# Shaping a nanobody against a heavy-metal-associated domain

The target is a heavy-metal-associated domain-containing protein from Pseudomonas.

Target sequence: MKTLNMKSLLTLLLCLPVLAWGIQRQVVEIEVRGLTCPFCVYGLSQNLNKVPGVDKAEVDLDARRARIELSPGQTPNIEQFRAIIRDAGFTPGEARVHSEELSP

Starting nanobody, numbered sequentially along the chain: QVQLQESGGGLVQPGGSLRLSCAASGSIAGIYYMGWYRQAPGKQREQVATINNEGSTYYADSVKGRFTISRDNAKNTVYLQMNSLKPEDTAVYYCNAHVLTLSGLFKASWGQGTQVTVSS

Modelled complex:
Amino acid sequence: MKTLNMKSLLTLLLCLPVLAWGIQRQVVEIEVRGLTCPFCVYGLSQNLNKVPGVDKAEVDLDARRARIELSPGQTPNIEQFRAIIRDAGFTPGEARVHSEELSP
Amino acid sequence: QVQLQESGGGLVQPGGSLRLSCAASGSIAGIYYMGWYRQAPGKQREQVATINNEGSTYYADSVKGRFTISRDNAKNTVYLQMNSLKPEDTAVYYCNAHVLTLSGLFKASWGQGTQVTVSS
Repeated sequence: MKTLNMKSLLTLLLCLPVLAWGIQRQVVEIEVRGLTCPFCVYGLSQNLNKVPGVDKAEVDLDARRARIELSPGQTPNIEQFRAIIRDAGFTPGEARVHSEELSP
Repeated sequence: QVQLQESGGGLVQPGGSLRLSCAASGSIAGIYYMGWYRQAPGKQREQVATINNEGSTYYADSVKGRFTISRDNAKNTVYLQMNSLKPEDTAVYYCNAHVLTLSGLFKASWGQGTQVTVSS
């Protein structure tokens, strides 16, 4: 009769959570007040995407919000993003930061 | 560096017309768009009309059909023709330009503002 190997089962269980855990990144969402015209999103999007450590920045005209996805291991500089929004002629509003797992 | 100078504001009766001008000067290597914002007392600044470097236009719903933005590329000047003016159009009107800098960043430039008053 095969005995269940408790050491092998514990090792497998410990490895499974590590193998299932994806890479984390931080995401910043900032309200952009005054964002009312389609041409206004282009310059803001371009400026945000050029910030070192930003993988992707999208500006949503309908939601009046910028969503900024950081590279793994990067922490956001919220005040830098706010300054960029002001330089583009808009008013930054509430900023929210959360972590999310990168999808395979 | 870009300086913007507005002109053409004033007092007008309801139903009247005004034409605003905004001339851009300075280091004008690239202007992505120019346009007009307005701010009434106690209110937030709102977009009125913009025109981009390809001639495409955008208007706030409150001014569609009454206001027309146009530009003269040779003079780096934009115009706002305002017809059928209403008391709710009373505001300070600001010219705005989005300029591509040499560092590759877009930056807004603003004029000083010109007063438009629509009153009997």

All structures and effects on binding described here are computed, and none has been tested by experiment.

## The CDR loops along the target helix

Trial 1: What does Y32D do in the binder's CDR1?

Prediction: It is expected to help, and it becomes the parent, the design on which further mutations are made. Tyrosine lies against target F39 and Y42. Aspartate gives up that packing and hydrogen-bonds to the backbone of target G43, suggesting that a short polar group suits this spot, where glycine leaves the helix backbone accessible.

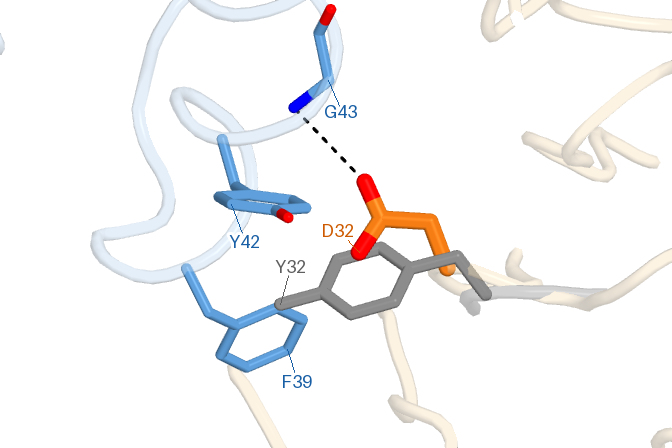
Y32D beside target F39, Y42 and G43, with the old side chain in gray, the new one in orange and target residues in blue. Dashes in these pictures mark polar contacts in a single prediction; only those that persist from model to model count as bonds in the text.

Trial 2: How does I51G/L105M/F106L fare across CDR2 and CDR3?

Prediction: It scores far below the parent. In the parent, I51 grazes target F39, L105 rests on target N47 and K50, and F106 covers target Y42, G43 and Q46. The mutant cannot be placed reliably, so its contacts are unknown. Losing the flat ring may matter, as may a glycine loosening CDR2, but the effects cannot be separated.

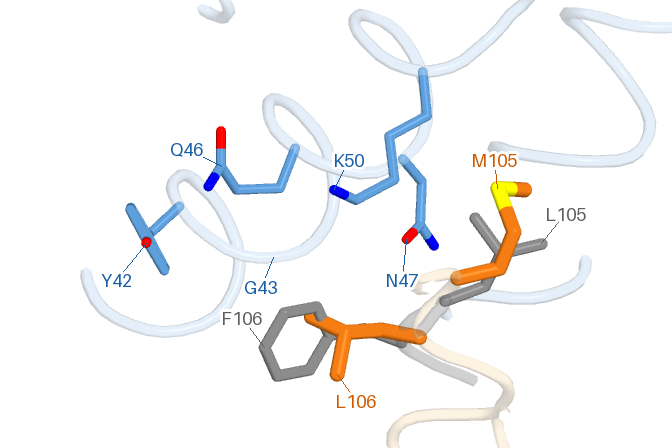
F106L and L105M with target Y42, G43, Q46, N47 and K50.

Trial 3: What about Y33G/T57A/F106I, one mutation in each CDR?

Prediction: This set is computed to be strongly unfavorable and is dropped. It removes the binder's Y33 ring from target F39 and C40, and its F106 ring from the helix around target G43. Binder T57 only brushes target F39. No dependable binding geometry emerges. The lost aromatics are plausible causes, though neither is tested alone here.

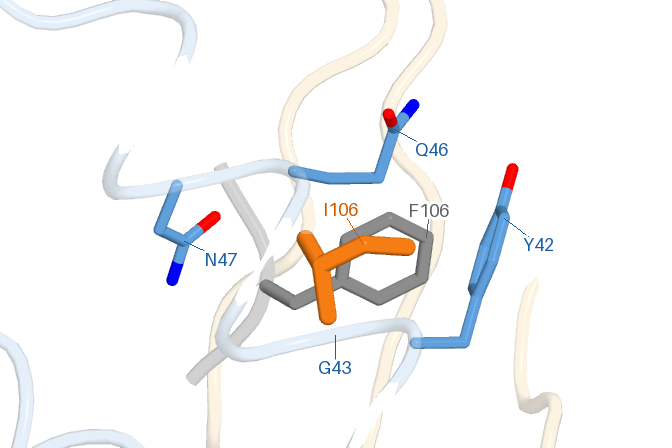
F106I with target Y42, G43, Q46 and N47.

## The two ends of the helix

Trial 4: What happens with Y58G in CDR2?

Prediction: The mutation is expected to hurt, so the parent stays. Binder Y58 spans target T36, C37, P38 and F39, where a loop enters the helix, and hydrogen-bonds to the T36 backbone. Glycine has no side chain to do either job, and the mutant's placement is uncertain. The tyrosine probably helps seat this end of the interface.

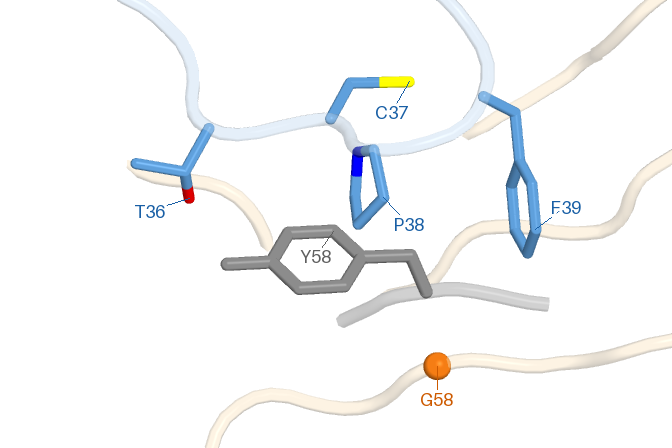
Y58G with target T36, C37, P38 and F39.

Trial 5: Does L105F in CDR3 make a difference?

Prediction: It scores about level with the parent and is not kept. Phenylalanine touches target N47 and K50, just as leucine does. The ring reaches no new partner, and these polar residues may have little more to offer a larger hydrophobic group.

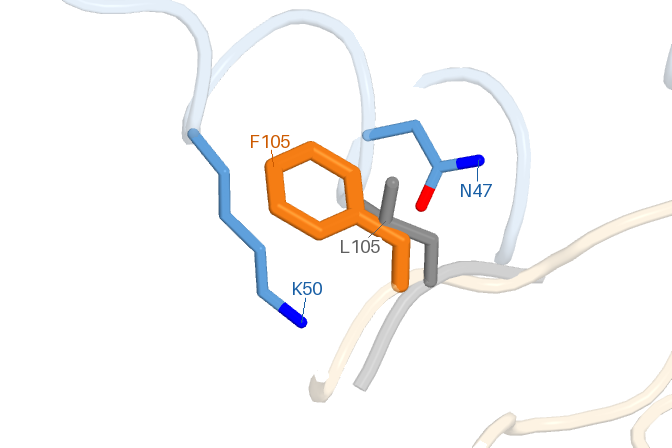
L105F beside target N47 and K50.

Trial 6: How does Y58L compare with the parent?

Prediction: It scores below the parent, and tyrosine stays. Leucine still meets target C37 and F39 but lets go of T36 and P38, and it cannot replace the hydroxyl's hydrogen bond. Hydrogen bonds from binder D32 to target G43 and from binder Q47 to target T36 also disappear. Hydrophobic character alone seems insufficient here.

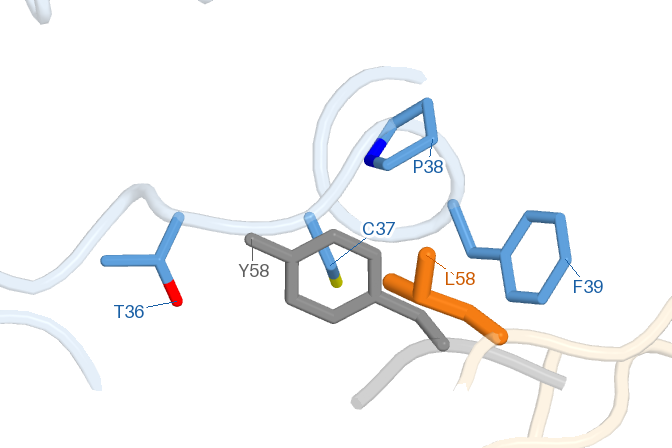
Y58L alongside target T36 through F39.

## CDR3 and its neighbors

Trial 7: What comes of H98L/L102R/G104D, all in CDR3?

Prediction: The combination is computed to be favorable and becomes the new parent. Binder L98 touches target G43 and A88 as histidine did, and may better match these small nonpolar residues. Binder position 102 has no lasting target contact before or after. Binder D104 keeps glycine's backbone hydrogen bond to target K50 and adds a salt bridge with that lysine. The charge pair is an appealing explanation, but no mutation can be credited individually.

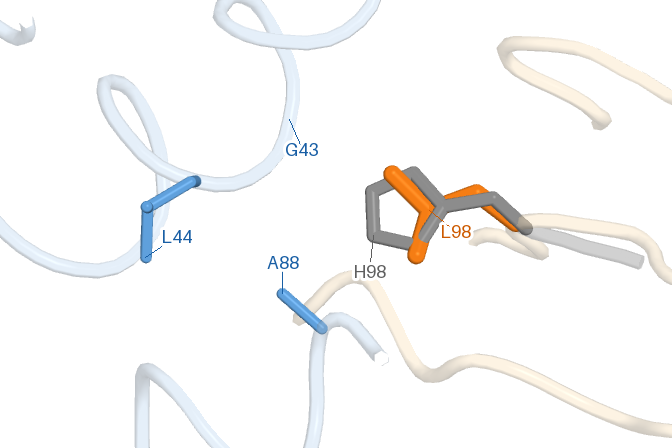
H98L with target G43, L44 and A88.

Trial 8: Where does T57I/D104G/A108Q land?

Prediction: It scores far below the parent and is discarded. D104G removes the charge that pairs with target K50. Binder A108 makes a backbone-to-backbone hydrogen bond with target D87, a close approach that may leave little room for glutamine, while binder T57 is only at the fringe of target F39. With no trustworthy model of the mutant complex, the cause remains open.

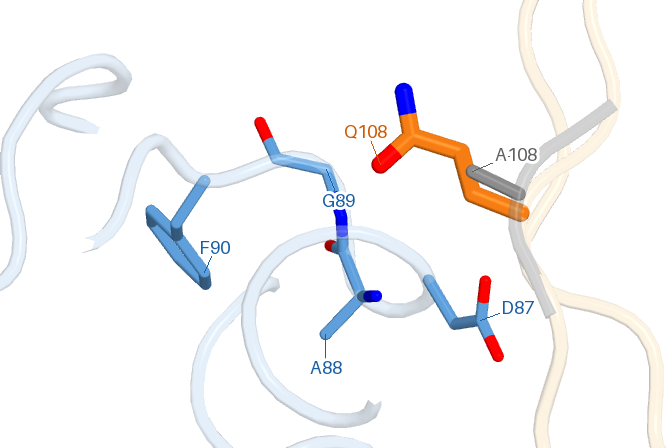
A108Q near target D87, A88, G89 and F90.

## The surface around target F39 and G43

Trial 9: What is the effect of Y33H in CDR1?

Prediction: It is predicted to be very harmful, and the parent stands. Tyrosine sits against target C40, whereas histidine meets F39 and the binder shifts. Binder R45 and W110 now reach target L35, and binder L98 reaches target F39. Meanwhile binder Q47 and Y58 lose their hold on target T36, and binder S56 leaves target F39. The smaller, more polar ring apparently cannot maintain the original seating, and the new contacts do not compensate.

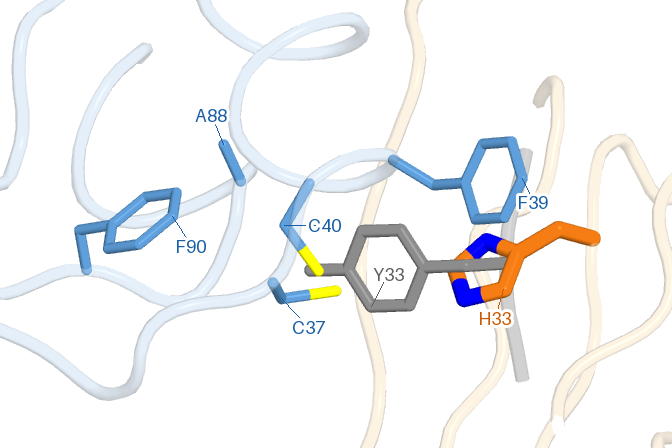
Y33H among target C37, F39, C40, A88 and F90.

Trial 10: And F106H in CDR3?

Prediction: This swap is expected to hurt and is not carried forward. Histidine keeps phenylalanine's contacts with target Y42, G43 and Q46, along with the backbone hydrogen bond to target N47. Binder Q47 even gains contact with target C37, and binder Y58 a hydrogen bond to target T36. The contacts do not explain the decline, though a polar ring may be costlier to bury against the helix.

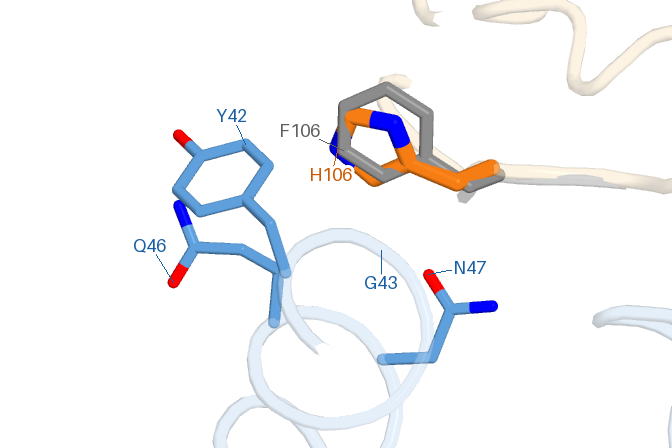
F106H against target Y42, G43, Q46 and N47.

Trial 11: What does Y58S do?

Prediction: Serine is computed to be strongly unfavorable, so tyrosine is retained. The parent's ring covers target T36 through F39, but serine holds no stable contact. The binder moves: its Y33 trades target C40 for F39, its Q47 loses a hydrogen bond to target T36, and its N52 leaves target F39. A hydroxyl seems of little use without the ring's reach.

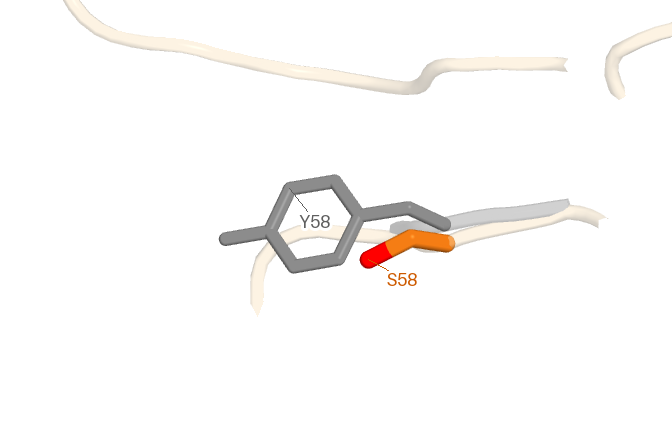
Y58S, with the old binder overlaid on the new pose and no target residue near enough to be drawn.

Trial 12: How does D32Y/L98N/L105P turn out?

Prediction: It is expected to hurt badly and is set aside. In the parent, D32 hydrogen-bonds to target G43, L98 lies against target G43 and A88, and L105 touches target N47. The mutant has no reliable docked arrangement. Restored bulk at binder position 32, a polar amide at 98 and a proline constraining CDR3 could each contribute.

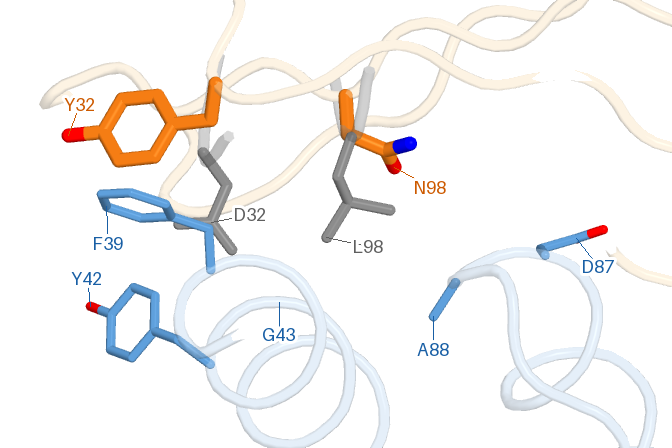
D32Y and L98N with target F39, Y42, G43, D87 and A88.

Trial 13: What follows from T50M in CDR2?

Prediction: It scores far above the parent and takes its place. Threonine touches only target F39, while methionine reaches C37, F39 and C40. Binder Y33 adds contact with target F39, and the binder's framework residue Q47 gains hydrogen bonds to the backbones of target T36 and C37. A long, flexible, nonpolar side chain plausibly fills space beside the cysteines and lets its neighbors settle against the target.

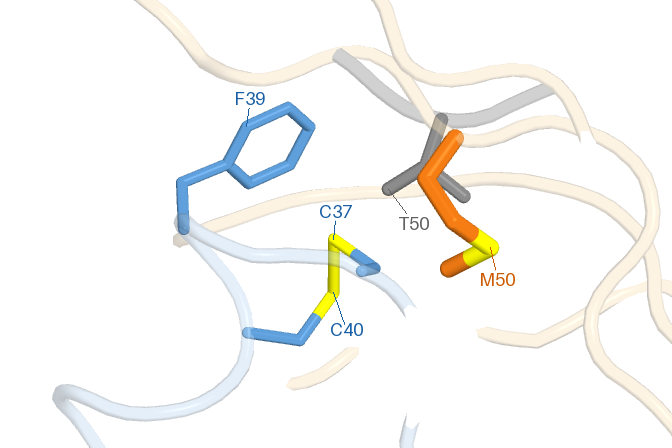
T50M beside target C37, F39 and C40.

Trial 14: How does this parent respond to Y33N?

Prediction: The mutation is predicted to be very harmful and is rejected. Tyrosine contacts both target F39 and C40, but asparagine retains only F39, and binder Q47 loses its hydrogen bond to the target's T36 backbone. Histidine also gave up target C40, which suggests that tyrosine's reach to this cysteine matters.

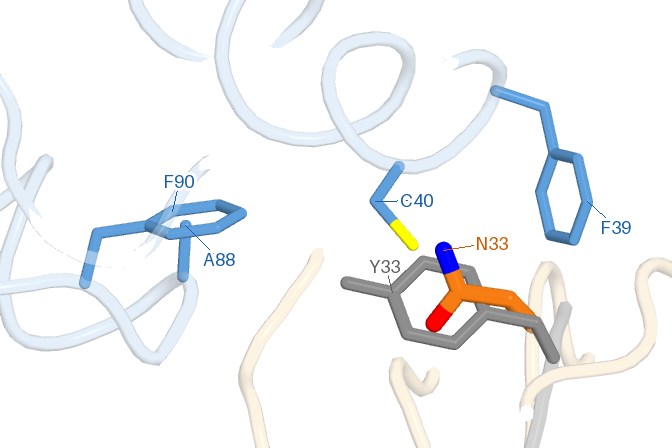
Y33N with target F39, C40, A88 and F90.

## The CDR3 and CDR2 flanks

Trial 15: What changes with L105I?

Prediction: It is predicted to be harmless but brings no gain, so leucine stays. Leucine rests against target N47, whereas isoleucine only skims N47 and K50. Together with the phenylalanine result, this implies that the exact shape of the hydrophobic side chain matters little here.

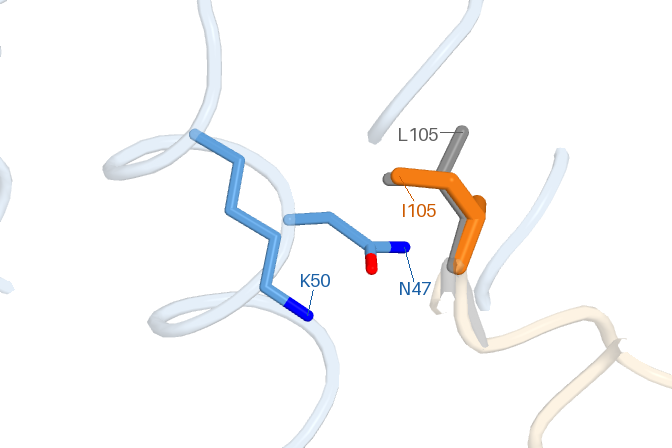
L105I near target N47 and K50.

Trial 16: How does T57S fare in CDR2?

Prediction: The two designs score about the same, and the parent is kept. Threonine and serine both make only glancing contact with target F39, so the deleted methyl group probably contributes little to the interface.

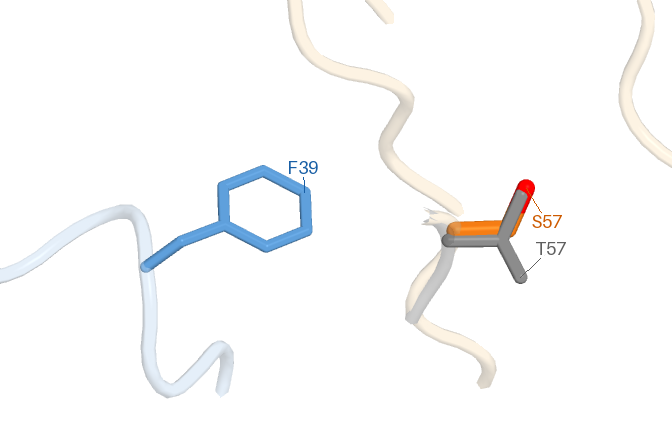
T57S near target F39.

Trial 17: What is the result of Y58D?

Prediction: Aspartate is computed to be strongly unfavorable and is not adopted. It still touches target C37, P38 and F39, but loses tyrosine's packing and hydrogen bond with T36. Binder Q47 also loses its bonds to the target's T36 and C37 backbones, and binder W110 parts from target G89. A short, charged side chain is probably a poor match for this largely nonpolar patch.

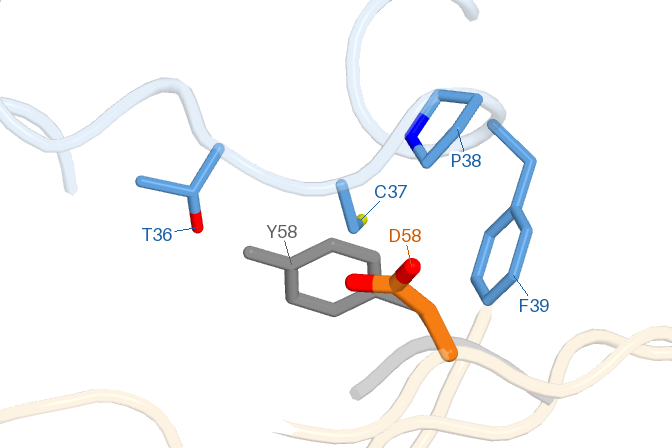
Y58D with target T36, C37, P38 and F39.

## What this target wants from a binder

The best design carries Y32D/T50M/H98L/L102R/G104D. It scores far above the starting nanobody, and its interface is modeled with confidence.

Final sequence: QVQLQESGGGLVQPGGSLRLSCAASGSIAGIDYMGWYRQAPGKQREQVAMINNEGSTYYADSVKGRFTISRDNAKNTVYLQMNSLKPEDTAVYYCNALVLTRSDLFKASWGQGTQVTVSS

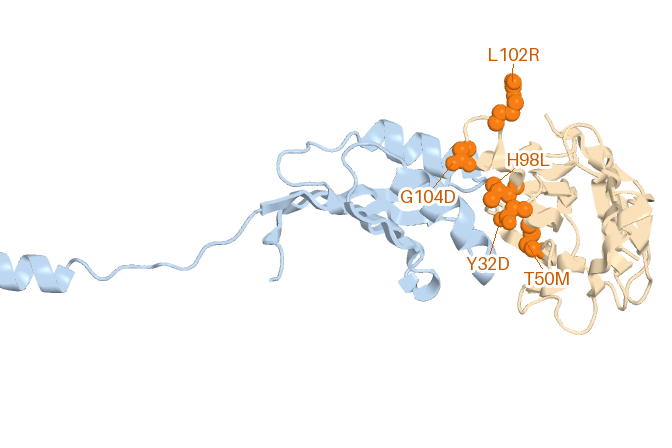
The final complex, with the target in pale blue, the binder in pale orange and side chains that differ from the start as orange spheres.

The predictions favor large, uncharged side chains around the target's T36 to C40 stretch. Methionine at binder position 50 gives the clearest single gain. Tyrosine is preferred at binder positions 33 and 58, where every replacement tried scores lower, and the binder's Q47 amide supplies hydrogen bonds to the adjoining target loop.

Farther along the helix, the models favor phenylalanine at binder position 106, lying over target G43. Nonpolar L98 near target A88 and acidic D104 opposite target K50 are supported only as a group with R102, which has no steady target contact. Aspartate is favored over tyrosine at binder position 32, although its hydrogen bond is not among the final contacts. The binder's A108 keeps its backbone paired with target D87, so a small residue is the cautious choice there.

The binder has some freedom at position 105, which accepts phenylalanine or isoleucine, and at 57, which accepts serine. The predictions argue against shrinking its tyrosines at 33 and 58, placing a negative charge at 58, or putting a polar ring at 106.